# Fitting a nanobody to the surface of an S4 domain protein

A binding site made of helix and loop poses two chemical problems at once. Nonpolar side chains need to be covered by partners of matching shape, while exposed backbone groups need hydrogen bonds to replace those they would make with water. The target here was an RNA-binding S4 domain-containing protein, and the binder was a nanobody of 112 residues.

Target sequence: METPDKCRIDKWLWAVRLFKTRSVAAEAVSSGKVKVDGDNVKSAYLLTVGRTVTIRKGPVTYTYLVKGLIEKRVGAPIAVTMYDDQTPEDELLKLQVKELLPTAFRPRGTGRPTKKERRDIDRYRGSE

Starting nanobody: EVQLVESGGGLVQAGGSLRLSCVASGIISSNSALAWYRQPPGNERDWVATIFLGNTGYADSVKGRFTVSRDNAKNTLYLQMNSLEPEDTATYYCWDNQYDIWGQGTLVTVSS

Predicted complex (target, then binder):
Amino acid sequence: METPDKCRIDKWLWAVRLFKTRSVAAEAVSSGKVKVDGDNVKSAYLLTVGRTVTIRKGPVTYTYLVKGLIEKRVGAPIAVTMYDDQTPEDELLKLQVKELLPTAFRPRGTGRPTKKERRDIDRYRGSE
Amino acid sequence: EVQLVESGGGLVQAGGSLRLSCVASGIISSNSALAWYRQPPGNERDWVATIFLGNTGYADSVKGRFTVSRDNAKNTLYLQMNSLEPEDTATYYCWDNQYDIWGQGTLVTVSS
Repeated sequence: METPDKCRIDKWLWAVRLFKTRSVAAEAVSSGKVKVDGDNVKSAYLLTVGRTVTIRKGPVTYTYLVKGLIEKRVGAPIAVTMYDDQTPEDELLKLQVKELLPTAFRPRGTGRPTKKERRDIDRYRGSE
Repeated sequence: EVQLVESGGGLVQAGGSLRLSCVASGIISSNSALAWYRQPPGNERDWVATIFLGNTGYADSVKGRFTVSRDNAKNTLYLQMNSLEPEDTATYYCWDNQYDIWGQGTLVTVSS
């Protein structure tokens, strides 16, 4: 089966599980929280392999290198093959300030916490 | 009638290495996702590594130590496991996304 050479960024963000829904992904792109190679783009921007996607989520800006394109939402173990998480440690330290204050928590999408860890912490903290 | 058969499990000392194989007995698309999972004794099955469209992904607990690869000519999925720890002790399963099928598993025991 052939894979697409280009994919809408809002569709890709949803397909690789970086956003829960396509409309939330499109909103994040349109509001400038998601950038491609440092530039604002429209939600219909056609993404290609090798682009760098940044996502601002709270105090942290996450950085992802696009490794592959898919147009259907897949499970997390497959989704993580489609990008390389290149978020600098300095950005991740912003979450670790909360860990030094005993209730620190990292959101899903950083590639660090497990689903079990996130669920337990989310119930306690109410994040999501 | 596609079947997956794992092999290569066994007893190994901590710090050692082991290579697992998973041979498919039927046609599996080169574009199919193939993955390794493991089930530690008394625990749930955990994701380990996936290969999909020539790209790989790993659970945080195995990054840098494990390498998943695929030989399409031999219809075989591999898992190279280095720097093994007792916590890696589990039954290892291969999984094919196209048919949603599992192998029977191969036991890996890492002794301290």

All structures and binding outcomes described here were computed, and none was measured. Residues are numbered sequentially along each chain, without an antibody numbering scheme.

In the starting model, the target presented P77, I78, V80, T81 and M82 from a helical stretch, with T3, K67 and I70 in loops. The nanobody's second complementarity-determining region (CDR2) met this surface through T50, F52, L53, N55 and T56. Binder A33 in CDR1, and W95 and N97 in CDR3, gathered around the target's I78, while framework W47 lay against the target's P77 and V80. Each trial introduced mutations into the working design, meaning the best sequence found up to that point.

## Trial 1: F52L/T56K

Once F52L/T56K was in the sequence, predicted affinity was much lower. The binder's F52 had rested against the target's I70, I78, T81 and M82, and binder T56 had made a backbone hydrogen bond to the target's K67. The variant could not be placed reliably. Leucine may have covered the nonpolar patch less well, or the new lysine may have been repelled by K67, but the effects could not be separated. Neither mutation was kept.

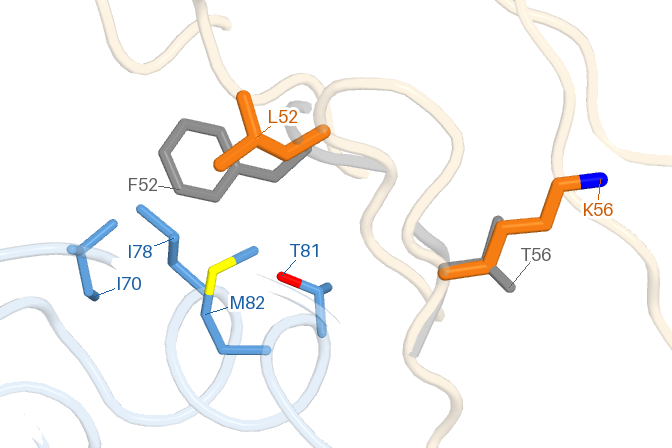
F52L/T56K modelled on the earlier pose near target I70, I78, T81 and M82, with old side chains gray, new ones orange and target residues blue. Throughout, dashed lines are the polar contacts of just the one model drawn; the text goes by what most predictions agree on, which may be fewer bonds.

## Trial 2: T50V

With T50V, the binder appeared in the prediction to bind far less tightly. T50, in CDR2, had touched the target's P77, I78 and T81 and hydrogen-bonded to the backbone of P77. No dependable binding arrangement emerged with valine. Because valine has nearly the shape of threonine but carries a methyl in place of the hydroxyl, the lost hydrogen bond was the likeliest cause. T50 stayed.

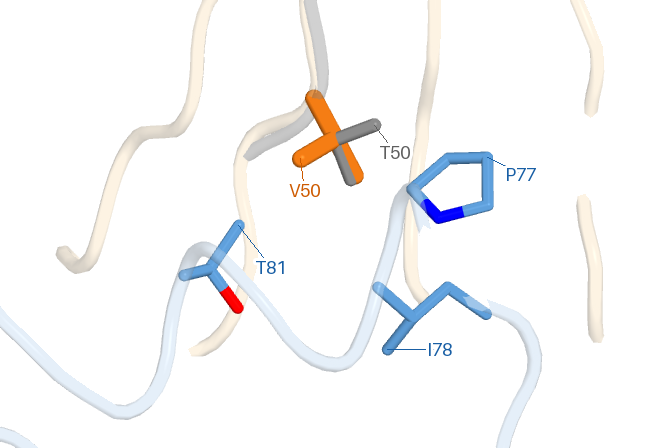
T50V modelled on the earlier pose beside target P77, I78 and T81.

## Trial 3: N31T/N97D

It seemed that N31T/N97D left the computed affinity higher. In CDR1, N31 had only grazed the target's M1 and E2, whereas T31 settled against E2. In CDR3, D97 touched the target's I78 just as N97 had. The firmer contact made by threonine could have helped, but so could the new charge in some way the contacts did not reveal. Both mutations entered the working design.

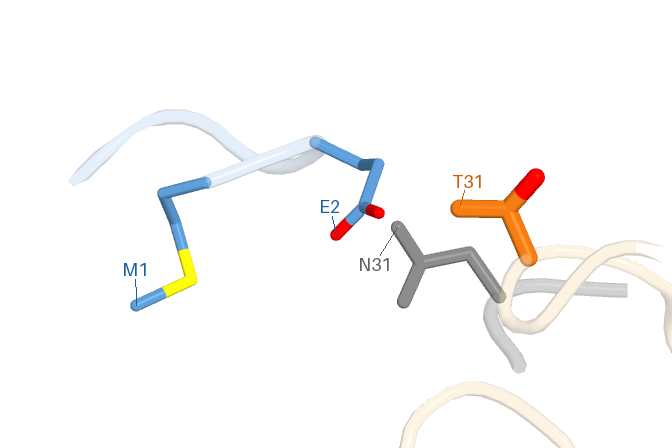
N31T beside target M1 and E2.

## Trial 4: T56D/Y99R

With T56D/Y99R in place, the binder was predicted to outperform the working design. D56 preserved the backbone hydrogen bond to the target's K67 and added a salt bridge to the same residue, pairing a carboxylate with the lysine's positive charge. Binder position 99, in CDR3, made no lasting contact as either tyrosine or arginine. The salt bridge was the visible explanation, although an indirect contribution from R99 could not be excluded. Both were carried forward.

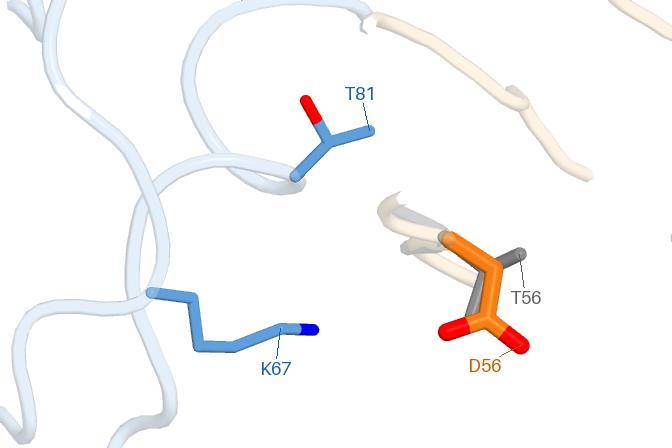
T56D near target K67 and T81.

## Trial 5: G57A

Once G57A was introduced, predicted affinity rose. This CDR2 glycine had scarcely reached the target's V80 and T81, and alanine sat against both. The added methyl probably filled a small gap, and it may also have made the backbone less flexible. The gain came even though binder T50 lost its contact with the target's I78 and D56 lost its salt bridge to K67, so that ion pair was evidently dispensable here. A57 joined the working design.

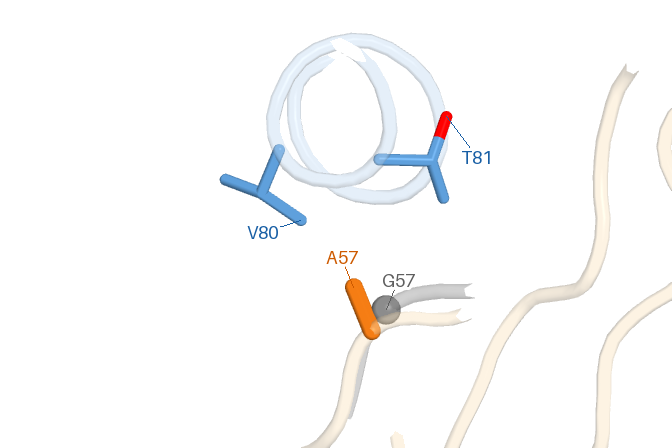
G57A beside target V80 and T81.

## Trial 6: T31S/D97T

With T31S/D97T, the modelled binder appeared to hold the target less tightly. In the working design T31 now lay against the target's M1, and serine exchanged that contact for a hydrogen bond to the M1 backbone. T97 still touched the target's I78, as D97 had, but binder W95 no longer did. The new hydrogen bond may have been poor compensation for the lost packing, though neither mutation could be blamed individually. Both were discarded.

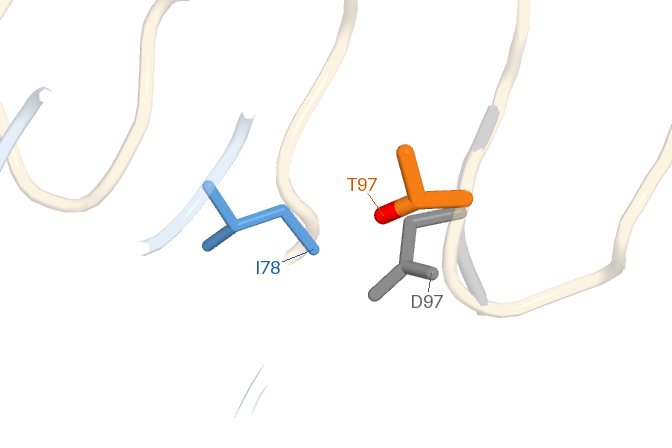
D97T beside target I78, with the earlier binder superimposed on the new pose.

## Trial 7: F52V

It seemed that F52V left the computed affinity far lower. The phenylalanine ring had spanned the target's I70, I78, T81 and M82, while valine reached only T81. Both side chains are hydrophobic, so this single mutation suggested that the position needed enough reach and surface to cover the patch between loop and helix. F52 was retained.

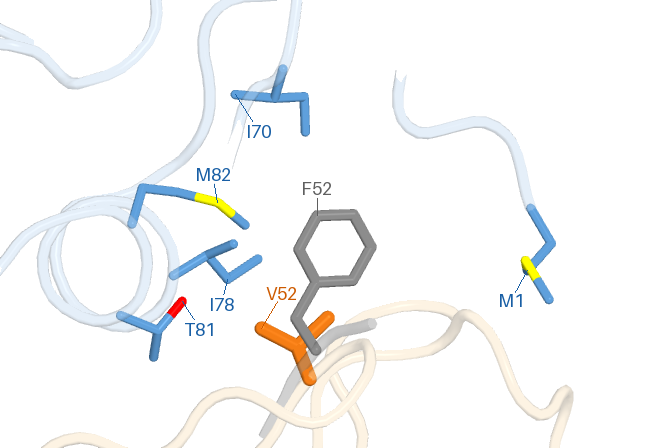
F52V amid target I70, I78, T81 and M82.

## Trial 8: N55D/W95M

With N55D/W95M in place, the binder was predicted to fall far short of the working design. N55, in CDR2, had hydrogen-bonded to the backbone of the target's K67 and leaned against K67 and T81, while binder W95 had touched the target's I78. The variant bound in a different orientation, with D55 forming salt bridges to the target's R17 and R73 and M95 making no persistent contact.

Aspartate lacks the amide donor of asparagine, and methionine lacks the broad ring of tryptophan, so either loss could have undermined the original arrangement. The new salt bridges did not make up for it, and neither mutation was kept.

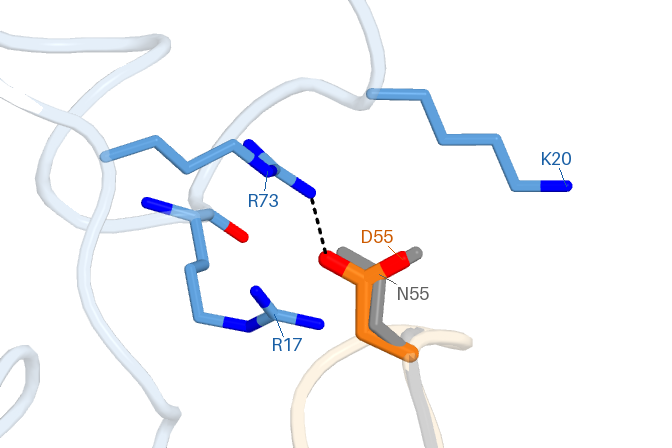
N55D near target R17, K20 and R73, with the earlier binder superimposed on the new pose.

## Trial 9: F52L/N55R

Once F52L/N55R was in the sequence, predicted affinity dropped steeply. The mutations replaced both the ring covering the target's I70, I78, T81 and M82 and the small amide bonded to its K67 backbone, and the model gave no trustworthy complex. F52L had now appeared in two unfavorable variants, but each included another mutation that could have been responsible. The working design was unchanged.

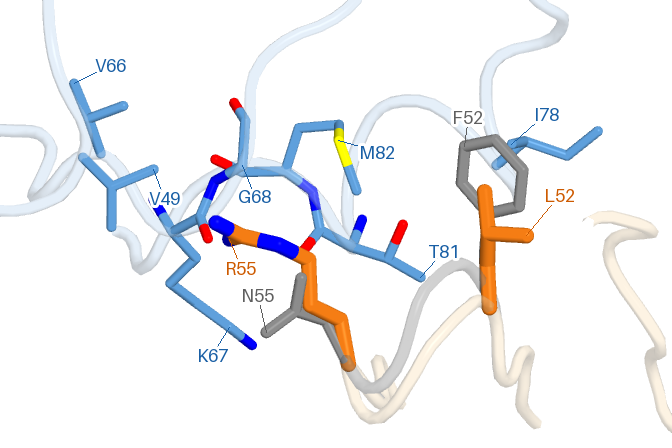
F52L/N55R modelled on the earlier pose near target K67, G68, I78, T81 and M82.

## Trial 10: N55K

With N55K, the binder appeared in the model to bind much less tightly. Lysine still touched the target's K67 and T81 and also reached M82, but the hydrogen bond to the K67 backbone disappeared and the binder moved on the surface. Extra contact apparently could not replace a short, well-placed polar group. Bringing a positive charge near K67 may have added to the cost. N55 stayed.

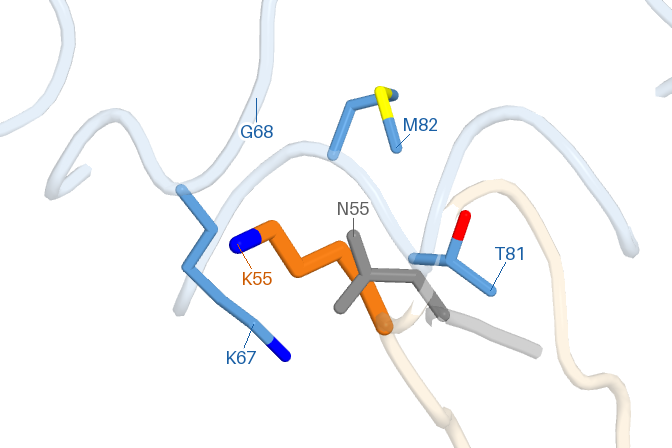
N55K beside target K67, G68, T81 and M82.

## Trial 11: L53K

It seemed that L53K left the computed affinity much lower. L53, in CDR2, had nestled against the target's T3 and M82. Lysine hydrogen-bonded to T3 but gave up M82, and the binder was displaced. A branched hydrocarbon probably suited the nonpolar methionine better than a flexible chain whose charged tip favors water. The mutation was dropped.

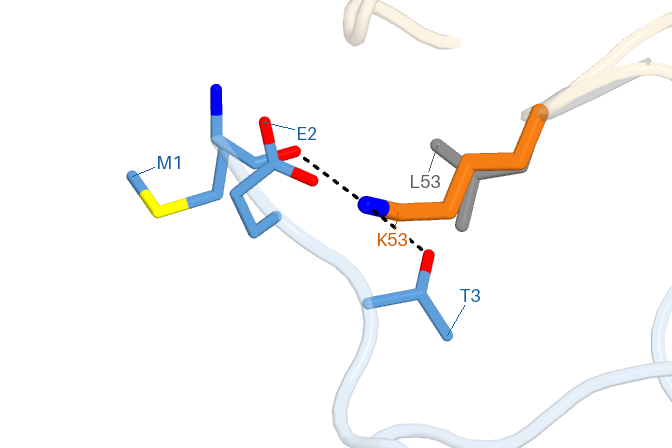
L53K near target M1, E2 and T3, with the earlier binder superimposed on the new pose.

## Trial 12: T31G/A57L

With T31G/A57L in place, the binder was predicted to underperform the working design by a wide margin. T31 had touched the target's M1, and A57 its V80 and T81, but the variant's placement was uncertain. Glycine removed a side chain at one spot, while leucine added bulk where a methyl already met the helix. Either could have mattered, and neither was retained.

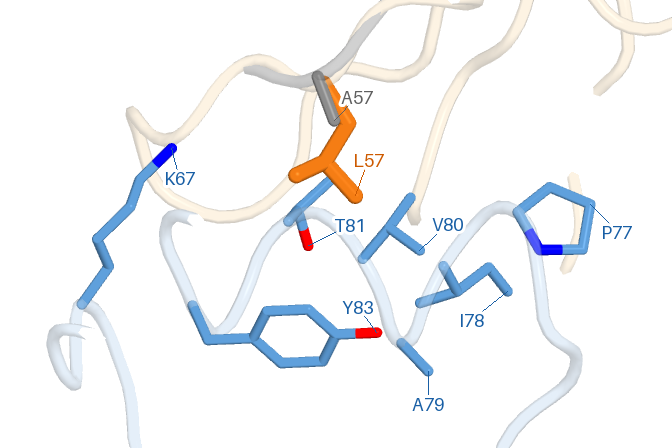
A57L modelled on the earlier pose near target P77, I78, V80 and T81.

## Trial 13: N55Y/A57S

Once N55Y/A57S was introduced, predicted affinity was far lower, and no reliable complex was obtained. Tyrosine put a large ring where asparagine had bonded to the target's K67 backbone, and serine brought a hydroxyl to the contact with its V80 and T81. Since binder position 55 had already proved sensitive, this result said little about serine alone. Both mutations were set aside.

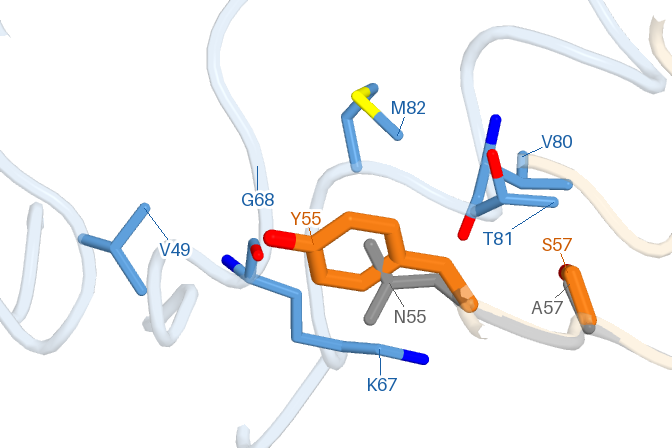
N55Y/A57S modelled on the earlier pose near target K67, G68, V80, T81 and M82.

## Trial 14: A57L

With A57L alone, the binder appeared in the prediction to bind far less tightly. Alanine had fitted against the target's V80 and T81, but with leucine the model found no convincing placement. This showed that A57L was sufficient for a large loss without T31G. Taken with the gain from G57A, it suggested room for a methyl but not for a large branched side chain. A57 remained.

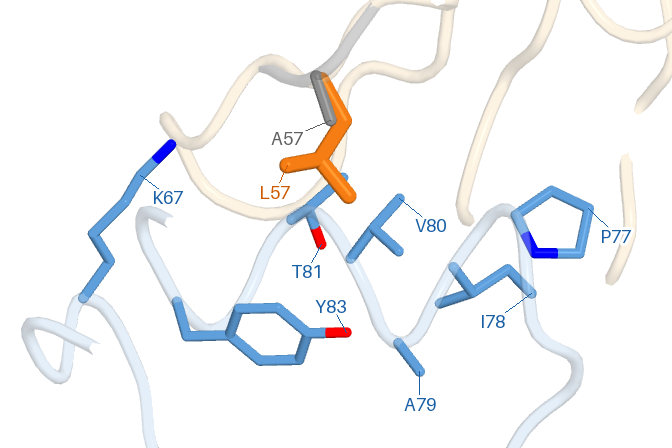
A57L by itself, modelled on the earlier pose near target P77, I78, V80 and T81.

## Trial 15: F52Y/A57V

It seemed that F52Y/A57V left the computed affinity much lower, with the binding geometry unresolved. Tyrosine added a hydroxyl to the ring facing the target's I70, I78, T81 and M82, and valine enlarged the side chain facing its V80 and T81. A poorly solvated hydroxyl and crowding against the helix were both plausible causes. Neither mutation was adopted.

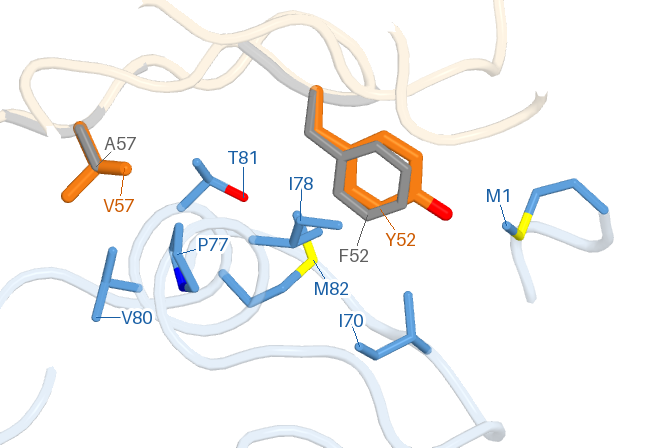
F52Y/A57V modelled on the earlier pose near target I70, I78, V80, T81 and M82.

## Trial 16: N55E/D97G

With N55E/D97G in place, the binder was predicted to perform far worse than the working design, and it could not be positioned with confidence. Glutamate is longer than asparagine and, when charged, cannot donate a side-chain hydrogen bond to the target's K67 backbone. Glycine removed the side chain that had touched the target's I78. The loss fitted the other results at binder position 55, although D97G may have contributed. Both were discarded.

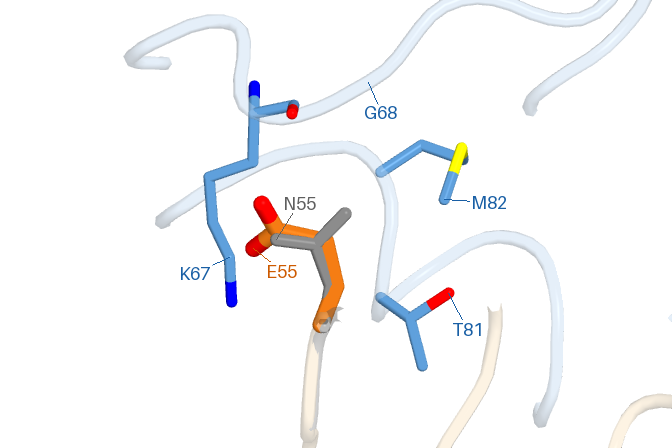
N55E modelled on the earlier pose near target K67, G68, T81 and M82.

## The resulting design

The best design overall came from trial 5 and carried N31T/T56D/G57A/N97D/Y99R. It was predicted to bind far better than the starting nanobody, and its interface was modelled with confidence.

Final sequence: EVQLVESGGGLVQAGGSLRLSCVASGIISSTSALAWYRQPPGNERDWVATIFLGNDAYADSVKGRFTVSRDNAKNTLYLQMNSLEPEDTATYYCWDDQRDIWGQGTLVTVSS

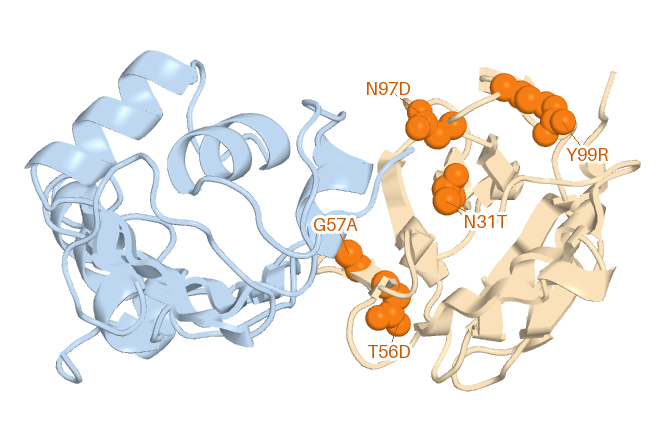
The whole final complex, with the target pale blue, the binder pale orange and side chains that differ from the start shown as orange spheres.

## What this target wants from a binder

The predictions favored a closely fitted CDR2 across the target's helix and neighboring loops. The binder needed a broad nonpolar ring at 52 to cover the target's I70, I78, T81 and M82, a leucine at 53 against T3 and M82, and the small methyl of alanine at 57 against V80 and T81. Binder T50 and N55 supplied short polar side chains for hydrogen bonds to the target backbone at P77 and K67. Every variant that replaced F52 or N55 fared far worse, although only F52V and N55K were tested alone.

Around this core, binder A33, W95 and D97 met the target's I78, and W47 met P77 and V80, though none was varied on its own. T31, D56, D97 and R99 were favored only as parts of pairs, and D56 retained its backbone hydrogen bond to the target's K67 without a lasting salt bridge.

The predictions argued against removing the hydroxyl at binder position 50, shrinking the ring at 52, placing lysine at 53 or 55, and adding leucine-sized bulk at 57. They favored filling a small gap while preserving the existing nonpolar contacts and bonds to the target backbone.